# Substitutions in a minibinder against the sulfurtransferase TusA

Target, bacterial TusA: MSSDGHRVTDLPLIDARGLLCPLPVLRLRKLLPDHPPGTRVRLWATDAMAAIDVPHFCETAGHRLVEQREIGGGVREFIVERGLSAPSAARAAFTPEDI

Starting design, a 94-residue helical minibinder: MKEEKLKEFEEMAKKEFEKILKKYGDKFLKGLSDEEKKEFIFRAYAAPLLNFMMKAIGEEKFEKIHLKVSKLVYKEGMNGKEFLDEMIKRVMNV

The site on the target combined a loop, Gly18 to Pro22, with two helical stretches. One carried the nonpolar Leu23 and Leu26 beside the basic Arg27, Arg29 and Lys30. The other, following the loop residue Asp47, offered a nonpolar patch of Ala48, Met49, Ala51 and Ile52, along with the polar Asp53, His56 and Glu59.

All structures and outcomes here were predicted by computation, and none came from an assay. Each step was made on the best design so far, called the template, and compared with it. Substitutions always refer to the binder. The first template was the starting design, which could not be placed on the target with confidence.

## Step 1: p.Tyr24Gln

Glutamine replaced the aromatic Tyr24 in binder helix 1, whose contacts in the starting design were unknown. With p.Tyr24Gln introduced, the predicted verdict was impaired binding, and the template was kept.

The variant had no reliable pose either. Losing a broad ring that could bury nonpolar surface may have been the cost, but no contact confirmed this.

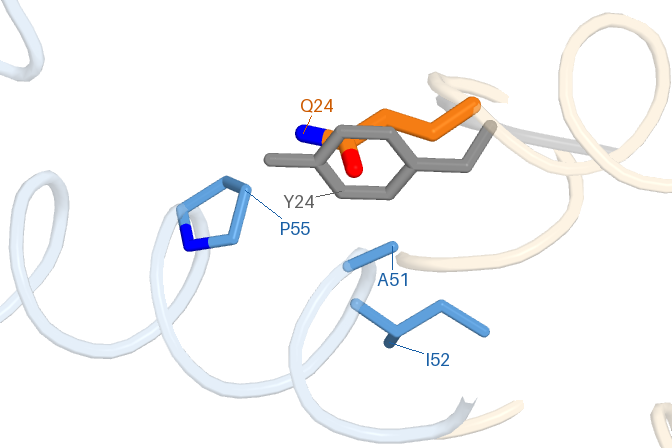
The p.Tyr24Gln site with the old binder laid onto the new pose, showing the old side chain in gray, the new one in orange and target Ala51, Ile52 and Pro55 in blue. Only one of the repeated predictions is pictured each time, with dashes for its possible hydrogen bonds; only those that persist from model to model count as bonds in the text.

## Step 2: p.His66Phe

His66, in binder helix 3 and without established partners, became phenylalanine. Adding this substitution was expected to weaken binding, so it was dropped.

Phe66 could not be located reliably against the target. Phenylalanine kept a flat ring but lacked histidine's hydrogen-bonding nitrogens, which suggested that aromatic character alone was not enough here.

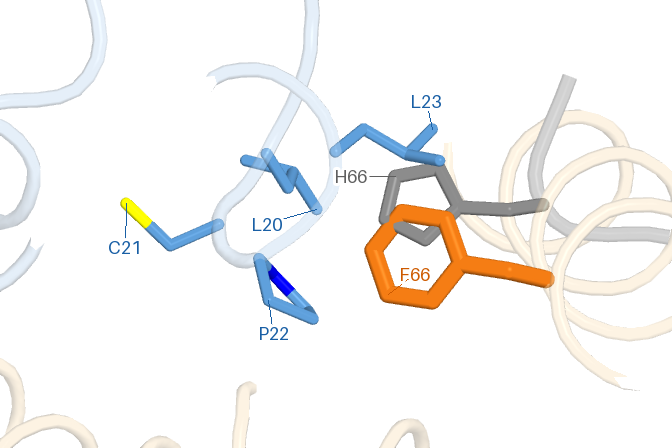
Close-up of p.His66Phe with target Leu20, Cys21, Pro22 and Leu23.

## Step 3: p.Glu63Phe

The acidic Glu63 of binder helix 3, whose contacts were undefined, was exchanged for phenylalanine. When evaluated, the substitution hurt predicted binding and was not kept.

The binding mode stayed uncertain. A negative charge could plausibly suit a site with several basic residues, and a bulky neutral ring would have forfeited that attraction.

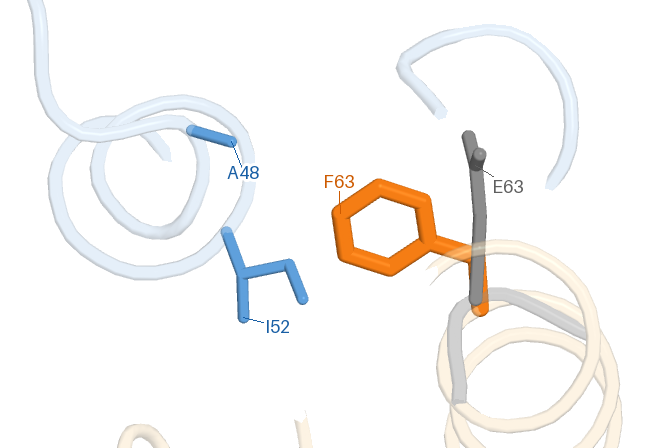
The p.Glu63Phe site with target Ala48 and Ile52, the old binder laid onto the new pose.

## Step 4: p.Lys23Arg, p.Met54Arg and p.Phe83Asn

This step changed binder Lys23 in helix 1, Met54 in helix 2 and Phe83 in helix 4, none with known contacts. For this variant, binding was expected to be weaker than the template's, and all three substitutions were discarded.

No trustworthy complex emerged. Arginine preserved the charge at position 23, whereas the other two changes made hydrophobic positions polar and might have disturbed packing. Their effects could not be separated.

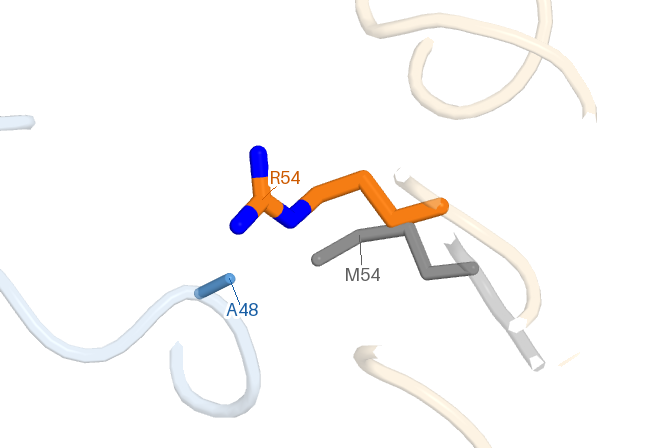
The p.Met54Arg site with target Ala48, the old binder laid onto the new pose.

## Step 5: p.Tyr24Arg, p.Arg43Glu and p.His66Phe

Binder Tyr24, Arg43 in helix 2 and His66 were replaced together, their partners still unresolved. The variant was predicted to bind less tightly than the template and was set aside.

Its position on the target was unclear. It repeated p.His66Phe, already unfavorable alone, while removing the ring at position 24 and reversing the charge at 43, so several causes were possible.

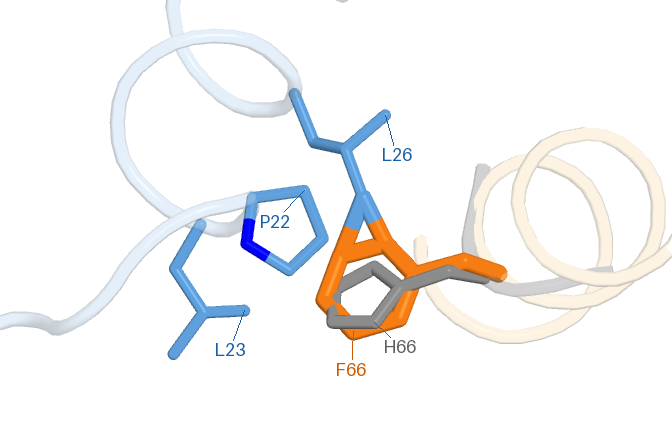
The p.His66Phe site with target Pro22, Leu23 and Leu26, the old binder laid onto the new pose.

## Step 6: p.Tyr74Gln

Tyr74 of binder helix 3 had no assignable contacts. With glutamine in its place, the computed verdict was essentially no change in binding, and the template stood.

Gln74 had no dependable contacts either. The ring appeared dispensable in this background, although that said little about its role in a well-seated binder.

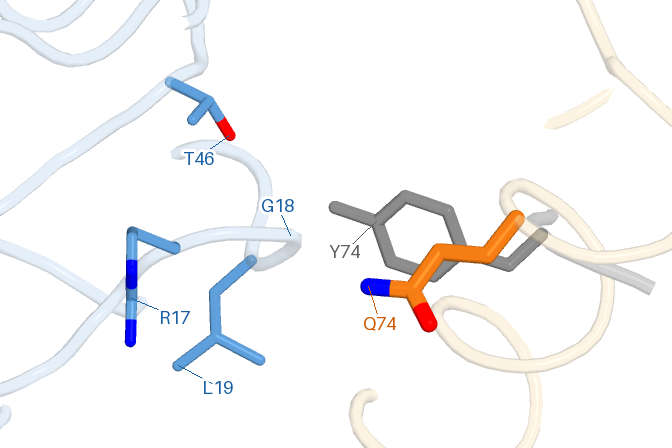
Close-up of p.Tyr74Gln with target Arg17, Gly18, Leu19 and Thr46.

## Step 7: p.His66Tyr

Binder His66, still without defined partners, was changed to tyrosine. Adding p.His66Tyr was predicted to make binding weaker, so histidine stayed.

The pose remained unresolved. Tyrosine could form hydrogen bonds, yet it lost ground as phenylalanine had. Histidine's smaller ring, or the placement of its nitrogens, may therefore have mattered.

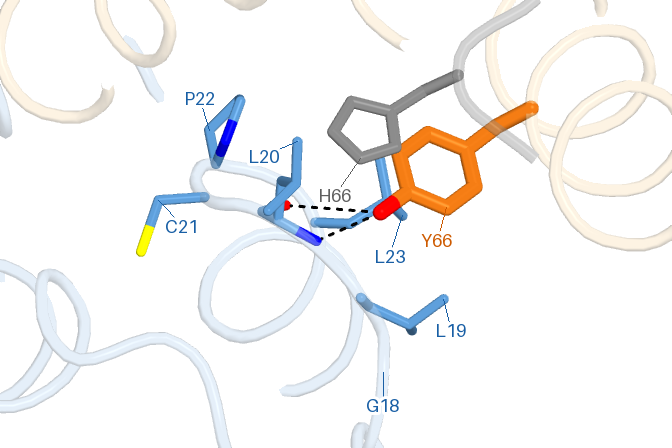
Close-up of p.His66Tyr with target residues Gly18 through Leu23.

## Step 8: p.Ser70Val

The small, polar Ser70 of binder helix 3, with no known contacts, became valine. On evaluation, this neither helped nor hurt predicted binding appreciably, and it was not carried forward.

This variant could be placed on the target, with Val70 resting against target Leu20. A branched nonpolar side chain suited a leucine neighbor, but the contact did not explain why no gain followed.

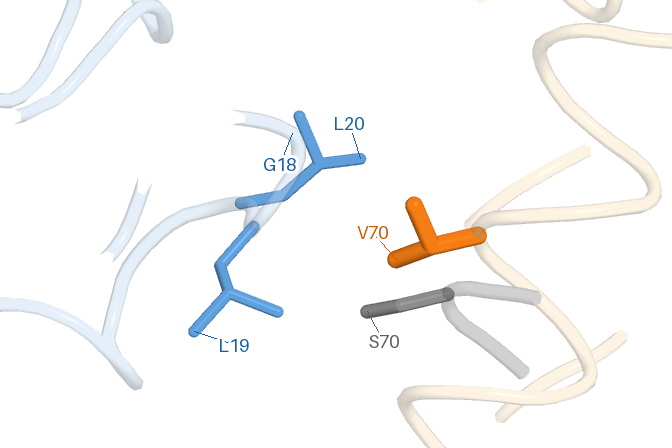
Close-up of p.Ser70Val with target Gly18, Leu19 and Leu20.

## Step 9: p.Lys5His

Histidine replaced Lys5, early in binder helix 1, where no target contact had been established. For this variant, expected binding was on par with the template's, and lysine was retained.

The modelled complex was too uncertain to interpret. The result suggested that a long, positive side chain mattered little here.

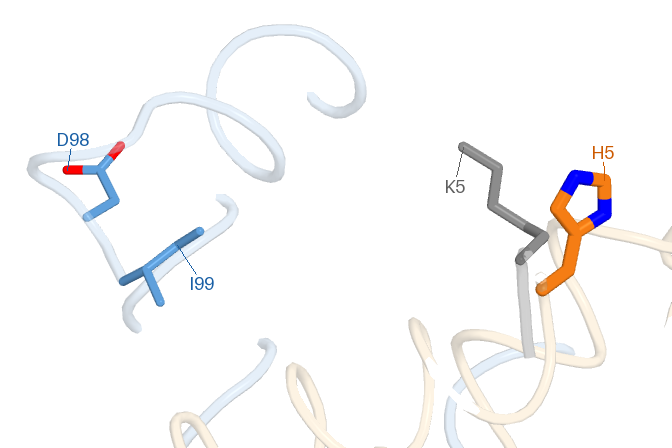
Close-up of p.Lys5His with target Asp98 and Ile99.

## Step 10: p.Phe40Met, p.Arg43Gly and p.Glu63Phe

Binder Phe40 and Arg43 in helix 2 were changed along with Glu63, all without known partners. The variant was computed to bind less tightly than the template, which remained in place.

No credible pose was obtained. The p.Glu63Phe substitution had already been unfavorable alone, and glycine may also have loosened helix 2, but the loss could not be apportioned.

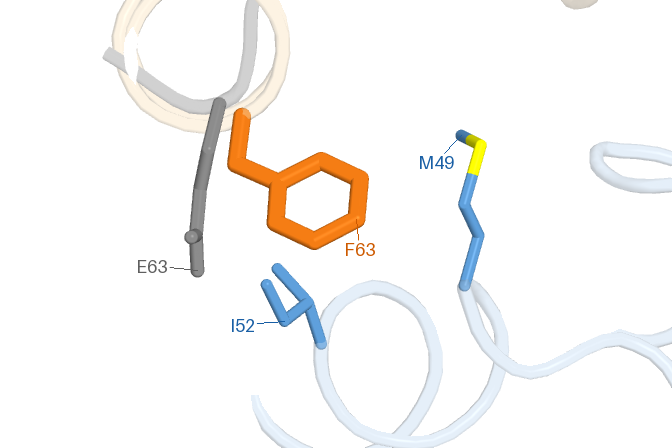
The p.Glu63Phe site with target Met49 and Ile52, the old binder laid onto the new pose.

## Step 11: p.Asn51Leu

Asn51 in binder helix 2, whose contacts were undetermined, gave way to the similarly sized but nonpolar leucine. With p.Asn51Leu introduced, the prediction was for roughly unchanged binding, and the substitution was not adopted.

The binder still lacked a settled position. Extra hydrophobicity here was apparently insufficient to anchor it.

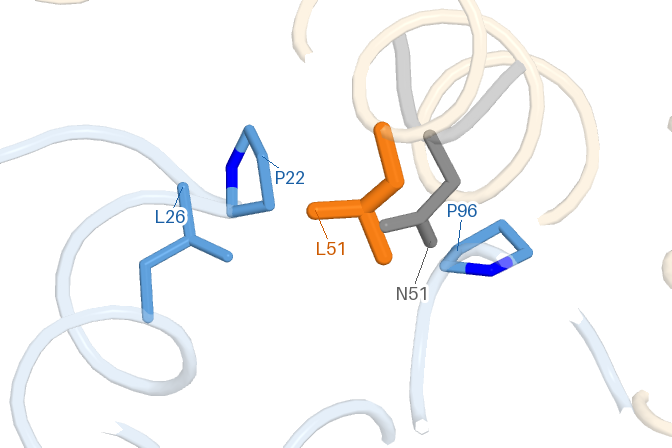
Close-up of p.Asn51Leu with target Pro22, Leu26 and Pro96.

## Step 12: p.Phe28Val

Phe28 in binder helix 1, also without assigned contacts, was reduced to valine. Adding this substitution was expected to make little difference to binding, so the template was unchanged.

Val28 could not be placed with confidence. A smaller nonpolar residue seemed tolerable in this background, for reasons the structure left open.

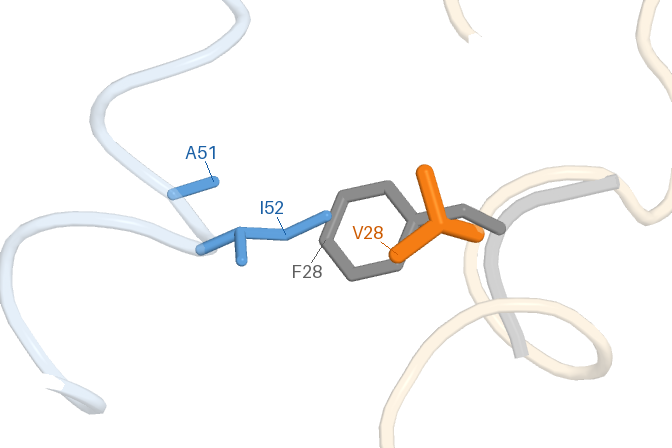
Close-up of p.Phe28Val with target Ala51 and Ile52.

## Step 13: p.Ser70Thr

Binder Ser70, with no defined partners in the template, gained a methyl group by becoming threonine. When evaluated, p.Ser70Thr helped predicted binding, and the variant became the template.

The binder now had a credible pose, in which Thr70 grazed target Gly18 and Leu20. Such light contact hardly explained the gain. Since valine had brought no improvement, the combination of a branched shape and a hydroxyl may have suited the edge of this loop.

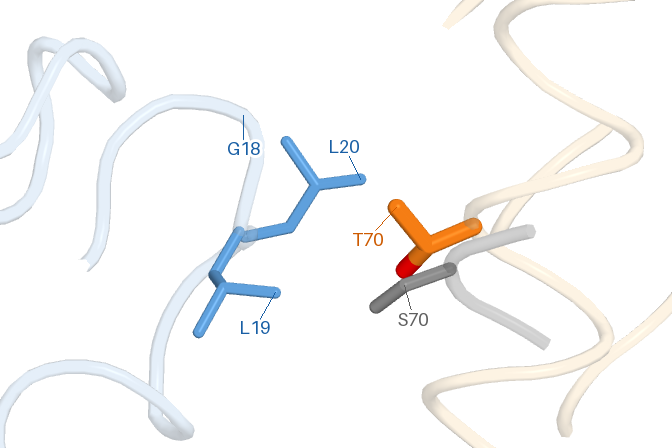
Close-up of p.Ser70Thr with target Gly18, Leu19 and Leu20.

## Step 14: p.Lys27Asn, p.Arg43Pro and p.His66Met

Binder Lys27, in helix 1, had made no consistent target contact. Binder Arg43 had formed a salt bridge with target Asp47 and leaned on Met49. Binder His66 had hydrogen-bonded to the backbone of target Leu20 and Cys21 while lying against Leu20 and Leu23. For the variant with asparagine, proline and methionine at these respective positions, binding was expected to be far weaker than the template's, and it was rejected.

The defined pose was lost. Proline removed a charge and probably distorted helix 2, while methionine was poorly equipped to reproduce histidine's hydrogen bonds. Either could have contributed, though no substitution was isolated.

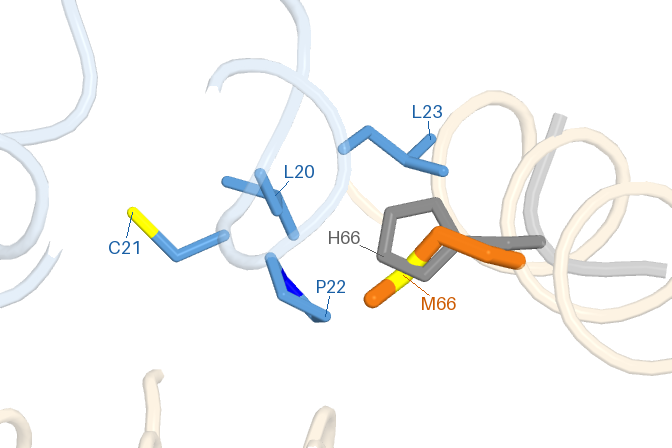
Close-up of p.His66Met with target Leu20, Cys21, Pro22 and Leu23.

## Step 15: p.Ala44Met

Ala44 in binder helix 2, which had only brushed target Met49, was lengthened to methionine. The variant was predicted to bind far more tightly than the template and replaced it, with Thr70 carried along.

Met44 reached target Ile52. Elsewhere, binder Phe40 gained packing against target Ala48, and binder Thr70 settled onto target Leu20. The long, flexible side chain probably filled space that alanine had left over the nonpolar patch, helping the binder sit more closely across the site.

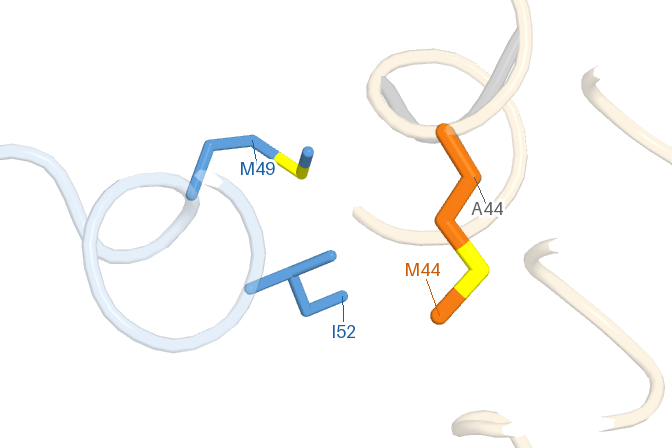
The p.Ala44Met site with target Met49 and Ile52, the old binder laid onto the new pose.

## Step 16: p.Ile20Leu, p.Glu59Asp and p.Val73Tyr

Binder Ile20, in helix 1, had lightly touched target Ile52. In helix 3, binder Glu59 had paired with target Arg29 and contacted Leu26 and Ala93, while binder Val73 had rested on target Leu20. With leucine, aspartate and tyrosine introduced respectively, the predicted verdict was improved binding, and all three entered the template.

The binder's new Leu20 skimmed target Ile52 and His56. Its Asp59 kept the Arg29 salt bridge and the Leu26 contact but no longer met Ala93, and its Tyr73 lay against target Leu20. The broader ring may have covered that leucine better, or the shorter acid may have formed its salt bridge with less loss of flexibility. No single substitution could be credited.

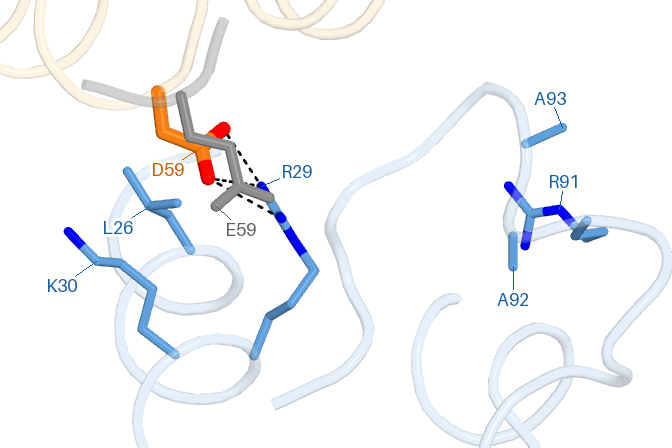
Close-up of p.Glu59Asp with target Leu26, Arg29, Lys30 and Ala93.

## Step 17: p.Phe28His, p.Glu60Ser and p.His66Tyr

Binder Phe28 had covered target Ala51 and Ile52, and binder Glu60, in helix 3, had formed a salt bridge with target Lys30. Binder His66 had held the backbone of the target loop. Adding the three substitutions was predicted to make binding far weaker, and none was kept.

His28 retained the same neighbors, whereas Ser60 made no lasting contact. Tyr66 still hydrogen-bonded to the backbone of target Leu20 and Cys21, and it packed against Pro22 as well as Leu20 and Leu23. Binder Met54, however, lost its own contact with Pro22. Plausible costs included the missing salt bridge, a more polar ring on the nonpolar patch, and crowding by tyrosine, which had been unfavorable alone in step 7.

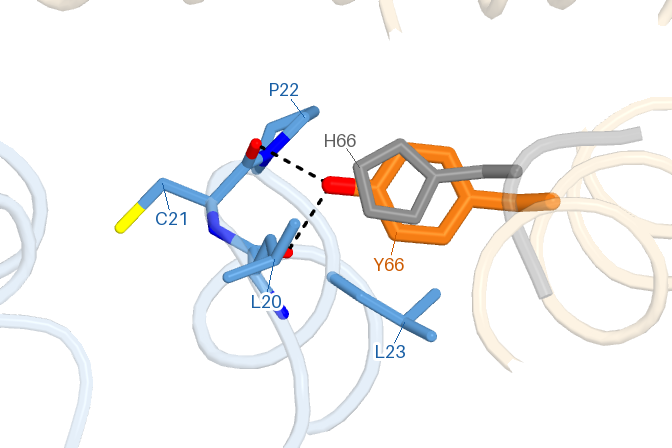
Close-up of p.His66Tyr with target Leu20, Cys21, Pro22 and Leu23.

## Step 18: p.Asn51Ser, p.Lys55His and p.His66Arg

In binder helix 2, Asn51 had rested against target Pro22 and Lys55 had lacked a regular partner. Binder His66 had supplied its backbone hydrogen bonds and its packing on target Leu20 and Leu23. Evaluated together, the three substitutions greatly hurt predicted binding, and the template was retained.

The variant could no longer be positioned reliably. Arginine was perhaps too long and flexible to stand in for histidine, and serine may have been too short to reach Pro22. Neither was tested separately.

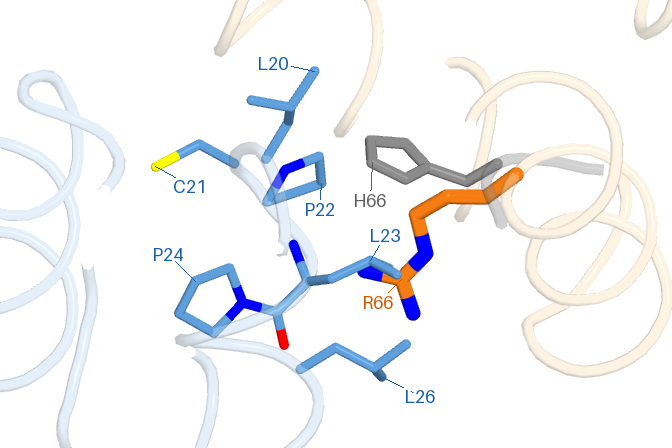
The p.His66Arg site with target Leu20 through Pro24 and Leu26, the variant laid onto the earlier design's pose.

## Step 19: p.Leu50Tyr, p.Lys55Leu and p.Phe62Trp

Binder Leu50 in helix 2 and Phe62 in helix 3 had both pressed on target Pro22, with Phe62 also meeting target Leu23. Binder Lys55 had made no persistent contact. For the variant carrying Tyr50, Leu55 and Trp62, binding was expected to be far weaker than the template's, and it was dropped.

Tyr50 and Trp62 still contacted Pro22, but Trp62 lost Leu23. Leu55 only grazed Phe94, Thr95 and Pro96 near the target's C terminus. Two enlarged side chains may have overfilled the space around the proline, although the individual effects were unknown.

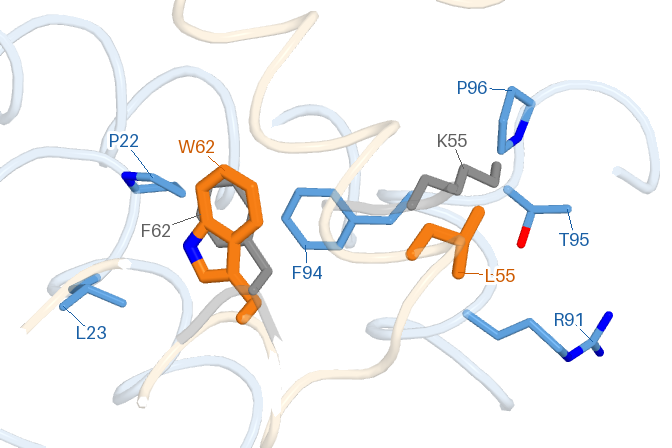
Close-up of p.Lys55Leu and p.Phe62Trp with target Pro22, Leu23, Phe94, Thr95 and Pro96.

## The best design

The design from step 16 ranked highest overall: MKEEKLKEFEEMAKKEFEKLLKKYGDKFLKGLSDEEKKEFIFRMYAAPLLNFMMKAIGDEKFEKIHLKVTKLYYKEGMNGKEFLDEMIKRVMNV

It carried p.Ile20Leu, p.Ala44Met, p.Glu59Asp, p.Ser70Thr and p.Val73Tyr. Its predicted binding was far better than the starting design's, and its interface was modelled with confidence.

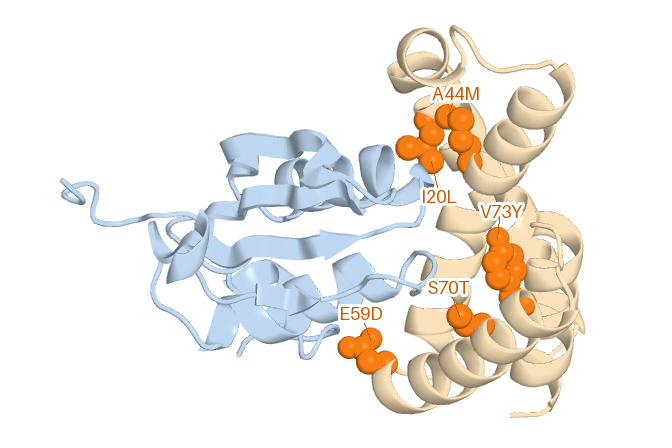
The whole final complex, with the target in pale blue, the binder in pale orange and the side chains that differ from the start as orange spheres.

## What the predictions favored against TusA

At the target loop, the predictions favored histidine at binder position 66, hydrogen-bonded to the backbone of target Leu20 and Cys21 and surrounded by mostly nonpolar packing. Binder Leu50, Asn51, Met54 and Phe62 enclosed target Pro22, binder Phe62 and Leu67 met target Leu23, and binder Tyr73 and Phe83 covered target Leu20. Binder Tyr74 hydrogen-bonded to the backbone of target Gly18. Threonine was preferred at binder position 70, although it was not among the final design's main contacts.

At the nonpolar patch from target Ala48 to Ile52, the favored side chains were large and hydrophobic. Binder Met44 gave the largest predicted gain of any single substitution, and Tyr24, Phe28 and Phe40 shared that surface. Complementary charges completed the modelled interface: binder Asp59, Glu60 and Glu63 paired with target Arg29, Lys30 and Arg27, and binder Lys23 and Arg43 with target Glu59 and Asp47, respectively.

The clearest binder changes to avoid were larger aromatic rings at position 66, glutamine at 24 and phenylalanine at 63, each predicted to weaken binding alone. On the less direct evidence of combined substitutions, the predictions also disfavored other replacements of His66, removing the charges of Arg43 or Glu60, making Met54 and Phe83 polar, and adding bulk around target Pro22.